Stepwise redesign of a nanobody against a plant peptidylprolyl isomerase

The target was a peptidylprolyl isomerase from the flowering-plant group Mesangiospermae, possibly a single domain of the full protein, with the sequence: MQREKGTEAVVAPLPASSHLCRRRHTSRCHRCRCSLSSQPLGVVAPLTVSFDIASGVEKESWDMSTPEKIEAAGKKKEDGNALFKAGKYARAAKRYEKAVKYIEYDSSFGEEEKKQAKALKVACNLNDAACKLKLKEYKQAEKLCTKVLELESRNVKALYRRAQAYIQLADLDLAEFDIKKALEIDPDNR
The binder was a nanobody, and the redesign began from this sequence: QVQLVETGGGSVQAGDSLTLSCAASERISSLKAIGWYRQVPGKEREPVAALRIDTGRTNYADSVEGRFTISRDNAKNTMYLRMSSLKPEDTAVYYCAAMDSGSSNGRFGYWGQGTQVTVSS

This is the structural model for those sequences.
């Protein structure tokens, strides 16, 4: 039982397909297994066949590796996108917010993982802001767009969406700043 | 009610730095936002920088972002525009502006008389 040291050690023979094909979600409440740090092994550790377990019960974020956090954020973003297309904006917003929660603390991420997390935060916060505009929650839409602009100061979608929020909040000169900046960046996109 | 007076304009060479100051007759901490605009003769006044007092968040025109910094000193009731890496295209009359907290239309309602900045190549 061991767990964890073997997570990446599974590079050695992975007969994992039979391991991976196990029926999912057969255990409730396992504290599971496994990913102790025990890598060469790892069958029931919290990490050892994580996709079998993951298909049955969502892991808590504190128990997830960085790649698992990024994957979970991406899946929640896709869930939000489907709800948005269905016009279920409050539910879509919750999915985007959950996606960001998986990756909000990224100081320990590697450089490529930080880039992926940044892209997901930008996309999710932009889409959440669109939900907030549909829901007429304009202060929240402005805040979400500002978070995007702190990561990407020239993000044209964030500028236009923040301007839409400012207009509804009757902050017209602040909206003008965002609109003019967006036009300076992309004069052909209106 | 808010009177604004700019100082610090002048003539400089491309690549130089210059700091504009704008003294306010009321407490800046009670305003909704402060800003800087500029105008070239024959063109509309254009936004340069803004700062929301309640959040500290800033906005910059794309043409000045990374080169200009808006700030304030509440104790001196003064707002600033620090301009670095100046270009001839920055030549304009610069106006400070204020938006009071009671503004119902979100317009900058108080303006200085302007200070000339000239940048030679």
């Amino acid at each position: 039982m061991q767990r964890e040291k073997g997570t990446e050690a599974v590079v050695a023979p992975l007969p994992a397909s039979s391991h991976l094909c196990r029926r999912r979600h057969t255990s409730r409440c396992h504290r599971c297994r496994c990913s102790l740090s025990s890598q060469p092994l790892g069958v029931v550790a919290p990490l050892t066949v994580s996709f079998d377990i993951a298909s049955g019960v969502e892991k808590e974020s504190w128990d997830m590796s960085t790649p698992e956090k990024i994957e979970a954020a991406g899946k929640k973003k896709e869930d939000g996108n489907a709800l948005f297309k269905a016009g279920k904006y409050a539910r879509a917003a919750k999915r985007y917010e959950k996606a960001v929660k998986y990756i909000e603390y990224d100081s320990s991420f590697g450089e490529e993982e930080k880039k992926q997390a940044k892209a997901l935060k930008v996309a999710c916060n932009l889409n959440d802001a669109a939900c907030k505009l549909k829901l007429k929650e304009y202060k929240q839409a402005e805040k979400l767009c500002t978070k995007v602009l702190e990561l990407e100061s020239r993000n044209v979608k964030a500028l236009y969406r923040r301007a839409q929020a400012y207009i509804q909040l009757a902050d017209l000169d602040l909206a003008e700043f965002d609109i003019k900046k967006a036009l300076e960046i992309d004069p052909d996109n209106r | 009610q808010v009177q604004l007076v700019e100082t610090g304009g002048g003539s400089v060479q491309a690549g130089d730095s210059l700091t504009l100051s704008c003294a306010a007759s009321e407490r800046i901490s009670s305003l909704k936002a402060i800003g800087w605009y500029r105008q070239v003769p024959g063109k509309e006044r254009e936004p340069v920088a803004a700062l929301r007092i309640d959040t500290g968040r800033t906005n910059y025109a794309d043409s000045v972002e990374g080169r200009f910094t808006i700030s304030r000193d509440n104790a001196k009731n003064t707002m600033y525009l620090r301009m670095s890496s100046l270009k001839p295209e920055d030549t304009a009359v610069y106006y400070c502006a204020a938006m009071d907290s009671g503004s119902s239309n979100g317009r900058f309602g108080y303006w200085g008389q302007g200070t000339q900045v000239t940048v030679s190549s």

Residues were numbered sequentially along each chain as shown. The structures and the binding outcomes described here were all computed; none was measured.

The modelled site on the target was formed by helices and the loops between them. It combined an acidic stretch, containing Asp171 and Asp173, with the hydrophobic side chains of Leu172, Leu174 and Phe177. Glu142 and Thr146 lay on one side, and Lys180, Lys181 and Glu184 on another. In the starting model, the binder's Lys32 (CDR1) formed a salt bridge with Asp171, Arg52 (CDR2) with Glu142, and Arg107 (CDR3) with Asp173. Ala50 and Asn59 of CDR2 and the framework residues Tyr37 and Pro47 lay against Phe177, while Asn59 also hydrogen-bonded to Asp178. Framework residues Asp62 and Glu65 formed salt bridges with Arg154 and Lys181. In CDR3, Gly106 made backbone-to-backbone hydrogen bonds with Ala170, Leu172 and Asp173, and Phe108 both rested on Asp173 and hydrogen-bonded to it through its own backbone. Each round altered the best design so far, called the working design.

The first round tested Asn105Asp, in CDR3. For this variant, predicted affinity for the target stayed about level with that of the starting design, which was retained. Asn105 had made only slight contact with the target's Ala170 and Leu172, and Asp105 did the same. A side chain so lightly engaged probably had little influence, even when it acquired a negative charge.

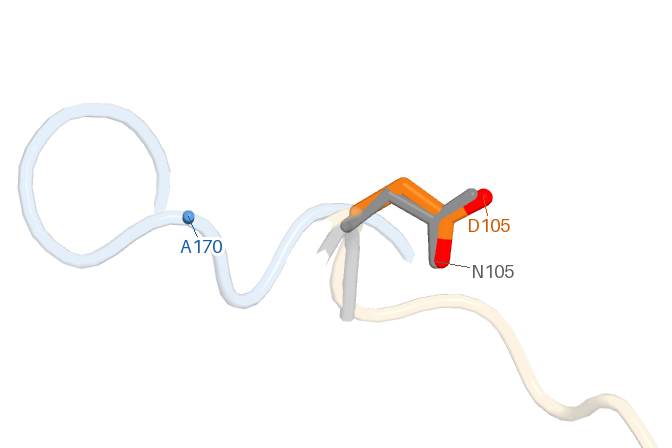
Close-up of Asn105Asp near the target's Ala170, with the old side chain in gray, the new one in orange and the target in blue. In every panel, a dashed line is a polar contact in that particular model; the text counts only contacts that most of the models share.

The second round tested Gly106Ile, one position further along CDR3. Computed scoring placed it far below the working design, which was kept. Gly106 had joined its backbone to those of Ala170, Leu172 and Asp173, whereas the model found no reliable placement for Ile106. A likely reason is that a bulky side chain did not fit where glycine had allowed close backbone contact.

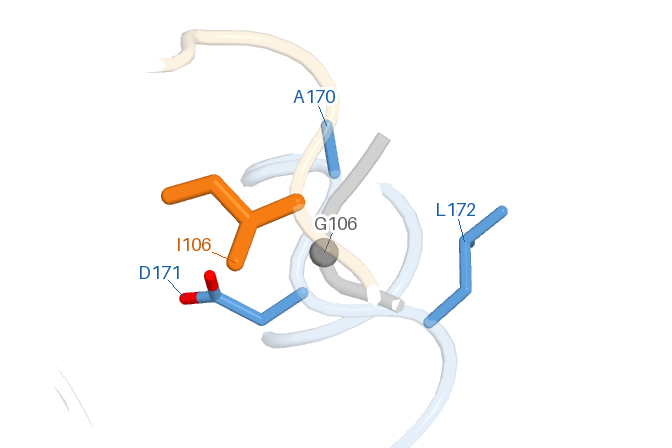
Close-up of Gly106Ile, with the target's Ala170, Asp171 and Leu172.

The next round combined Arg57Lys in CDR2 with Gly106Asp and Arg107Leu in CDR3. The Arg57Lys/Gly106Asp/Arg107Leu variant was predicted to lose a great deal of affinity, and it was not carried forward. Arg57 had rested on Thr146, Gly106 had supplied its backbone hydrogen bonds, and Arg107 had paired with Asp173 while covering Leu172. No dependable pose emerged for the variant, so its new contacts could not be read. Leucine cannot replace arginine's charge opposite Asp173, which may have contributed, but the round did not separate the three replacements.

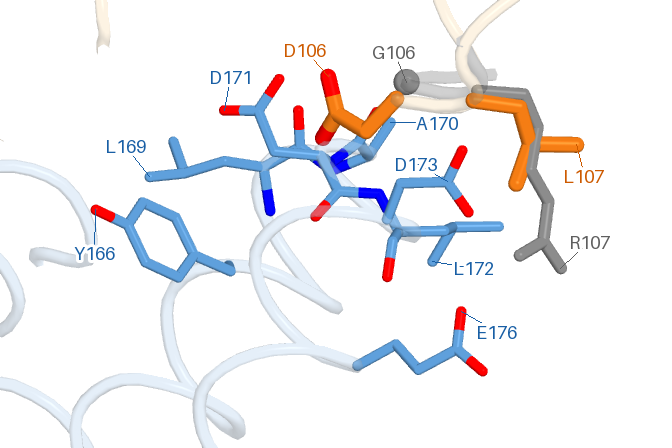
Close-up of Gly106Asp and Arg107Leu laid onto the earlier design's pose, with the target's Ala170, Asp171, Leu172 and Asp173 among the residues drawn.

A further triple replacement followed: Arg52His and Arg57Lys in CDR2, with Phe108Ala in CDR3. Were the binder to take on these changes, the predicted result would be a large loss of binding, so the working design again stood. Arg52 had formed a salt bridge with Glu142 and lain against Leu174, Arg57 had touched Thr146, and Phe108 had engaged Asp173. The modelled complex became too uncertain to show what replaced these contacts. Histidine is largely uncharged at neutral pH and so is probably a poorer partner for Glu142, though the loss could not be assigned to any one position.

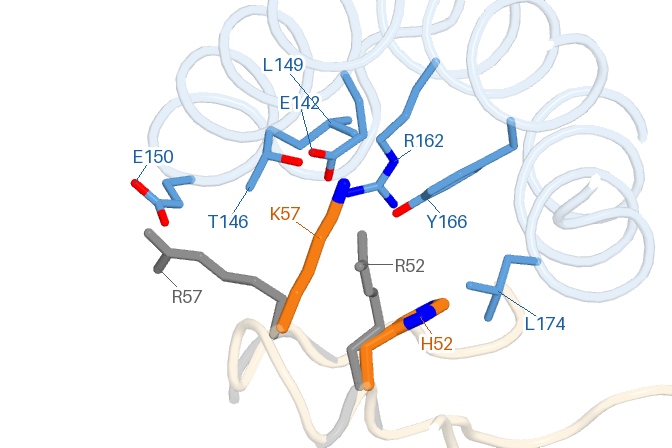
Close-up of Arg52His and Arg57Lys laid onto the earlier design's pose, with the target's Glu142, Thr146, Arg162 and Leu174 among the residues drawn.

Arg57Trp was then tested alone. With it introduced, the complex with the target was predicted to be tighter, and the variant became the new working design. Arg57 had contacted only Thr146; Trp57 lay against both Thr146 and Arg162. Nearby, Arg52 gained a hydrogen bond to Tyr166 and Asn59 one to Lys181, while Tyr37 lost its contact with Phe177. Removing a positive charge from the neighbourhood of Arg162 may have relieved some repulsion.

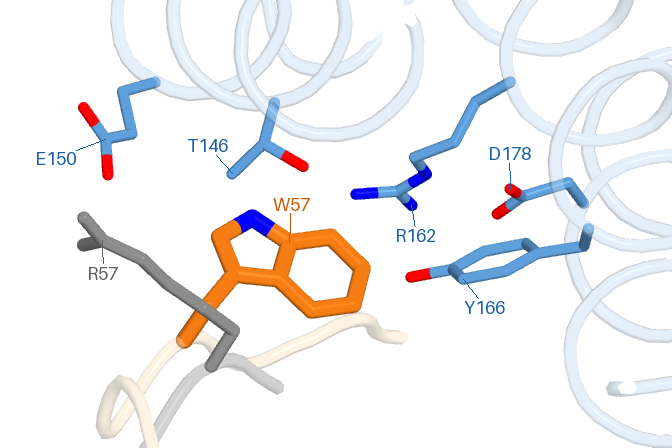
Close-up of Arg57Trp, with the target's Thr146, Arg162 and Tyr166 among the residues drawn.

Ser104Asn, in CDR3, came next. It was predicted to leave the binder about equally good, and the working design did not change. Ser104 had only grazed Ala170, and Asn104 did no more. Exchanging one small polar side chain for another at the margin of the interface probably altered little.

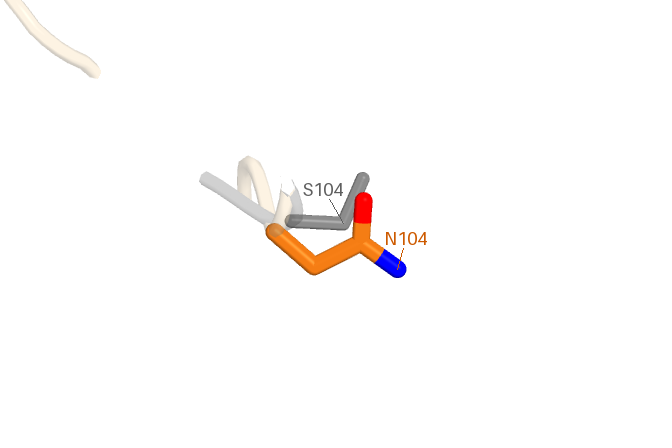
Close-up of Ser104Asn, with no target residue close enough to be drawn.

The following round joined Lys32Asn in CDR1, Trp57Leu in CDR2 and Met99Asn in CDR3. Relative to the working design, predicted affinity fell sharply, and the variant was set aside. Lys32 had formed a salt bridge with Asp171, Trp57 had covered Thr146 and Arg162, and Met99 had made light contact with Asp173 and Leu174. The variant's own pose was too unsure to interpret. Asparagine carries no charge with which to pair with Asp171, which may be part of the explanation, but the three effects remained entangled.

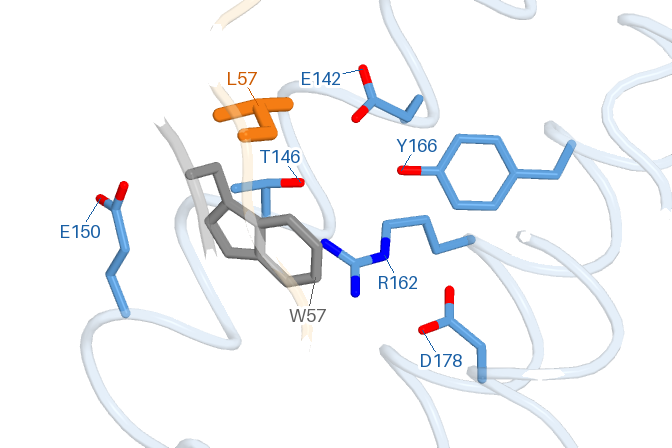
Close-up of Trp57Leu, with the target's Thr146, Arg162 and Tyr166 among the residues drawn.

Three CDR3 positions were then changed together, as Ser104Asn/Gly106Phe/Phe108Val. Scoring placed this variant, by prediction, far below the working design, which was retained. Ser104 had been peripheral, but Gly106 had held its backbone hydrogen bonds and Phe108 had engaged Asp173. The model did not settle on a trustworthy arrangement for the new side chains. The large ring of Phe106 may have been hard to accommodate in glycine's place, although Phe108Val could also have contributed.

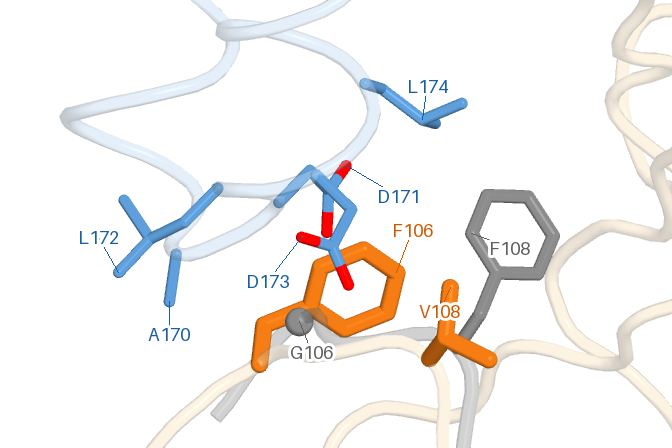
Close-up of Gly106Phe and Phe108Val, with the target's Ala170, Leu172, Asp173 and Leu174 among the residues drawn.

Another combined round introduced Trp57Tyr and Asn59Trp in CDR2 with Gly106His in CDR3. This variant was predicted to lose much of its affinity, and the working design stayed in place. Asn59 had rested on Phe177 and hydrogen-bonded to Asp178 and Lys181, while Trp57 and Gly106 had kept the contacts already described. With no credible pose for the variant, the replacements could not be judged separately. Trp59 was probably too bulky to take over the role of the small, polar asparagine.

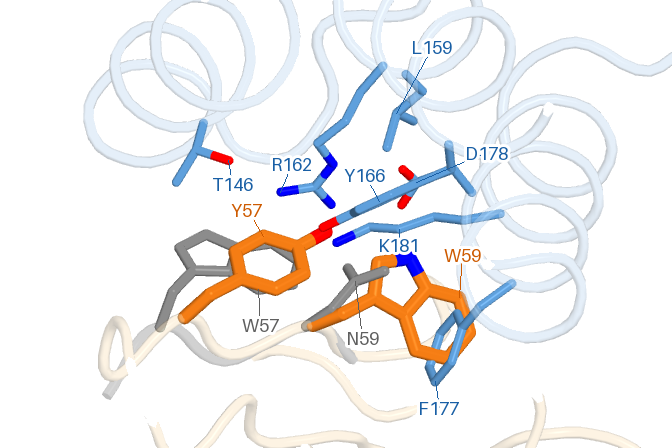
Close-up of Trp57Tyr and Asn59Trp laid onto the earlier design's pose, with the target's Thr146, Arg162, Phe177, Asp178 and Lys181 among the residues drawn.

Met99Ile, at the start of CDR3, was tested alone. Were the binder to take on this replacement, the predicted result would be an improvement in binding, and the variant became the working design. Met99 had made only light contact with Asp173 and Leu174, whereas Ile99 lay firmly against Leu174. Asn105 also gained a backbone-to-backbone hydrogen bond with Leu172. The closer match between two hydrophobic side chains offers a plausible reason.

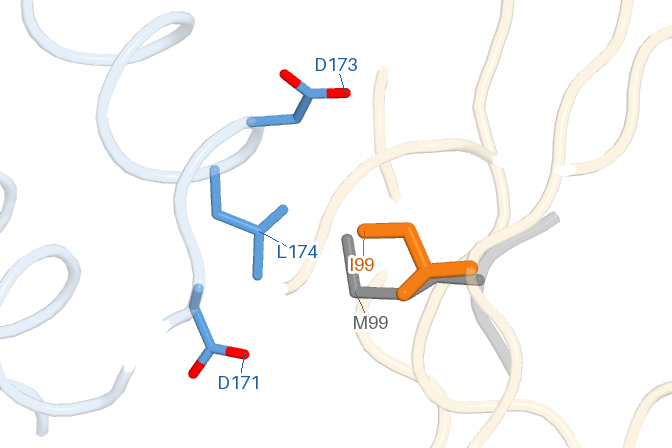
Close-up of Met99Ile, with the target's Asp171, Asp173 and Leu174.

The next variant carried Trp57Ser in CDR2 together with Ser101Arg and Asn105Asp in CDR3. When these were introduced, the complex was predicted to be tighter, and the variant replaced the working design. The contacts did not account for the gain. Trp57 had rested on Thr146, but Ser57 only brushed Thr146 and Arg162. Position 101 had no lasting contact with the target before or after, and residue 105 kept its backbone hydrogen bonding to Leu172. The improvement therefore belonged to the combination, with no single replacement identified as its source.

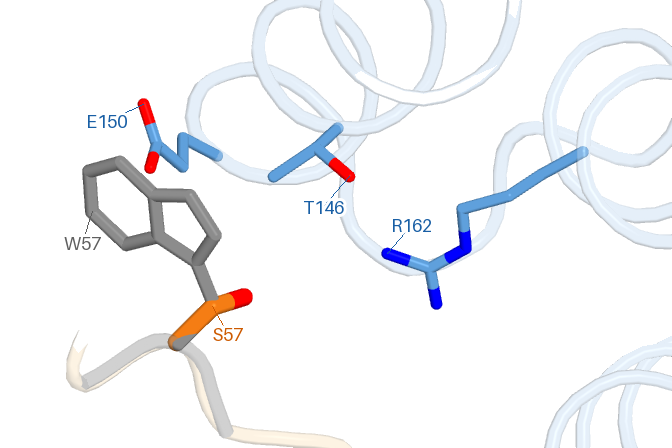
Close-up of Trp57Ser, with the target's Thr146, Glu150 and Arg162.

Arg52Gly, in CDR2, was then tested alone. It was predicted to leave the binder far weaker, and it was not adopted. Arg52 had formed a salt bridge with Glu142, hydrogen-bonded to Tyr166 and covered Leu174; Gly52 had no lasting contact with the target. Ala33 moved against Leu174 and Gly106 gained a backbone hydrogen bond with Leu172, but these did not compensate. The missing positive charge opposite Glu142 was a likely cause.

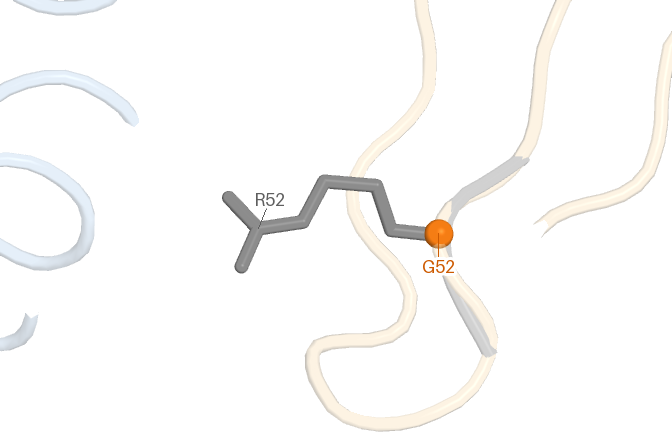
Close-up of Arg52Gly, the old binder laid onto the new pose, with no target residue close enough to be drawn.

Arg107Asp, in CDR3, followed. Its predicted affinity for the target fell far below that of the working design, which remained in use. Arg107 had paired with Asp173 and lain against Leu172. Asp107 still touched Asp173, but now set one negative charge beside another, and this repulsion probably explains much of the loss.

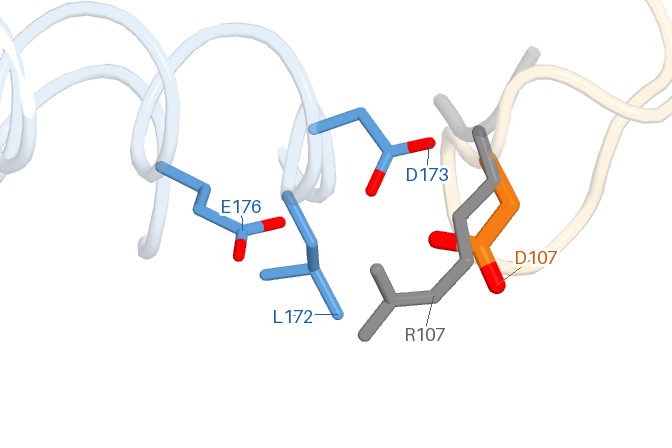
Close-up of Arg107Asp, with the target's Leu172, Asp173 and Glu176.

Asp105Ile returned to the CDR3 position altered earlier. Computed scoring placed it roughly level with the working design, which was left as it was. Asp105 had met Leu172 through a backbone-to-backbone hydrogen bond, and Ile105 kept it. Because the contact came from the backbone, the identity of the side chain probably mattered little.

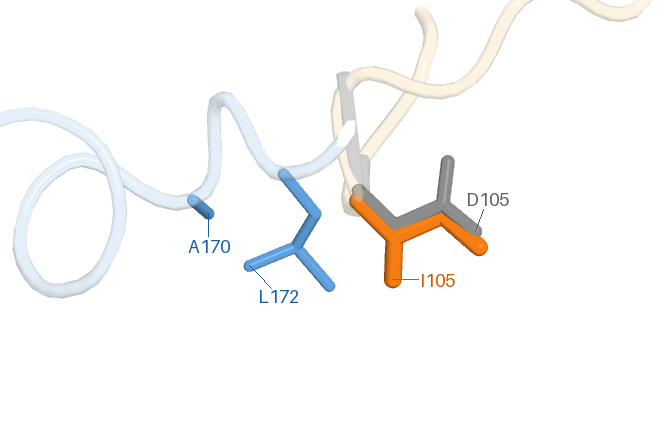
Close-up of Asp105Ile, with the target's Ala170 and Leu172.

A triple variant then brought together Lys32His in CDR1, Arg52Lys in CDR2 and Phe108Glu in CDR3. It was predicted to lose affinity heavily, and the working design was kept. Lys32 had paired with Asp171, Arg52 with Glu142, and Phe108 had engaged Asp173. The model offered no firm pose from which to read their successors. Glu108 would have placed a negative charge near Asp173, a plausible source of repulsion, but the other two replacements could not be excluded.

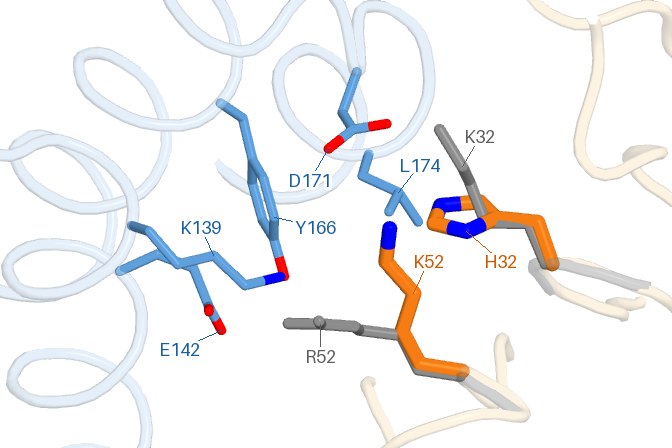
Close-up of Lys32His and Arg52Lys laid onto the earlier design's pose, with the target's Glu142, Tyr166, Asp171 and Leu174 among the residues drawn.

Ala50Thr and Arg52Lys in CDR2 were next combined with Arg107Tyr in CDR3. Were the binder to take on all three, the predicted result would be a loss of binding, plain though less severe than in the preceding round, and the variant was not carried forward. Thr50 kept the contact with Phe177 and added Leu174, and Lys52 kept the salt bridge with Glu142 and added one with Asp171. Tyr107 still covered Leu172 and Asp173 but lost the salt bridge, and Asp62 lost its contacts with Glu184. The uncharged tyrosine may have been a poorer partner for Asp173, although the share of each replacement was not resolved.

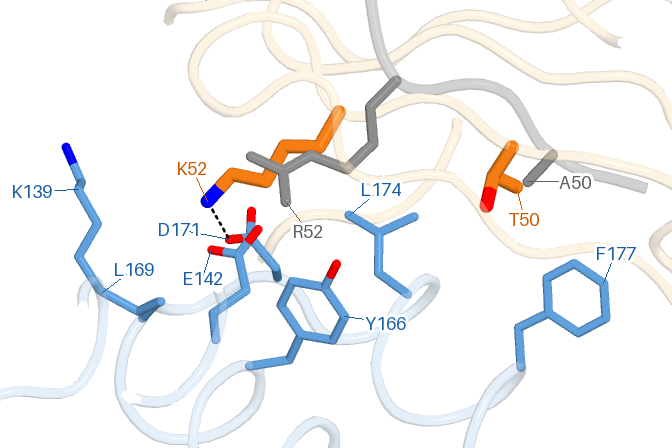
Close-up of Ala50Thr and Arg52Lys, with the target's Glu142, Asp171, Leu174 and Phe177 among the residues drawn.

The best design overall was thus the Trp57Ser/Ser101Arg/Asn105Asp variant, which also carried Met99Ile. It was predicted to bind far more strongly than the starting nanobody, and its modelled interface was confident. Its sequence was: QVQLVETGGGSVQAGDSLTLSCAASERISSLKAIGWYRQVPGKEREPVAALRIDTGSTNYADSVEGRFTISRDNAKNTMYLRMSSLKPEDTAVYYCAAIDRGSSDGRFGYWGQGTQVTVSS

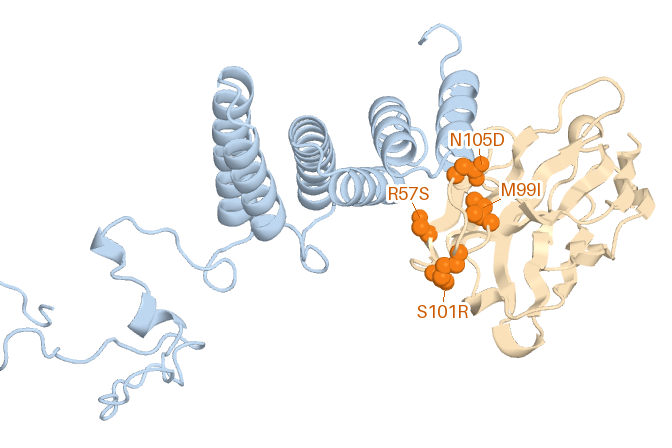
The whole final complex, with the target in pale blue, the binder in pale orange and the side chains that differ from the start as orange spheres.

Taken together, the predictions favored a binder that met the target's acidic residues with positive charge. Arg52 opposite Glu142 and Arg107 opposite Asp173 had the clearest support, since Arg52Gly and Arg107Asp each failed badly alone. Lysine at position 52 kept the salt bridge, but was seen only in weaker combinations. Lys32 opposite Asp171 appeared to follow the same rule, though it was altered only alongside other residues. Position 106 favored glycine: isoleucine failed there alone, and aspartate, phenylalanine and histidine failed in company. Position 99 favored a hydrophobic side chain, isoleucine over methionine, against Leu174.

Position 57 did not need its original arginine. Tryptophan was better alone, and serine was accepted within a better combination, while lysine, leucine and tyrosine appeared only in combinations that failed. Keeping Asn59 against Phe177 and Phe108 beside Asp173 was the cautious choice, as their replacements were never isolated. Positions 104 and 105 tolerated the single changes tried and offered little to gain by themselves. Above all, the predictions advised against negative charge at position 107, loss of the side chain at position 52 and added bulk at position 106.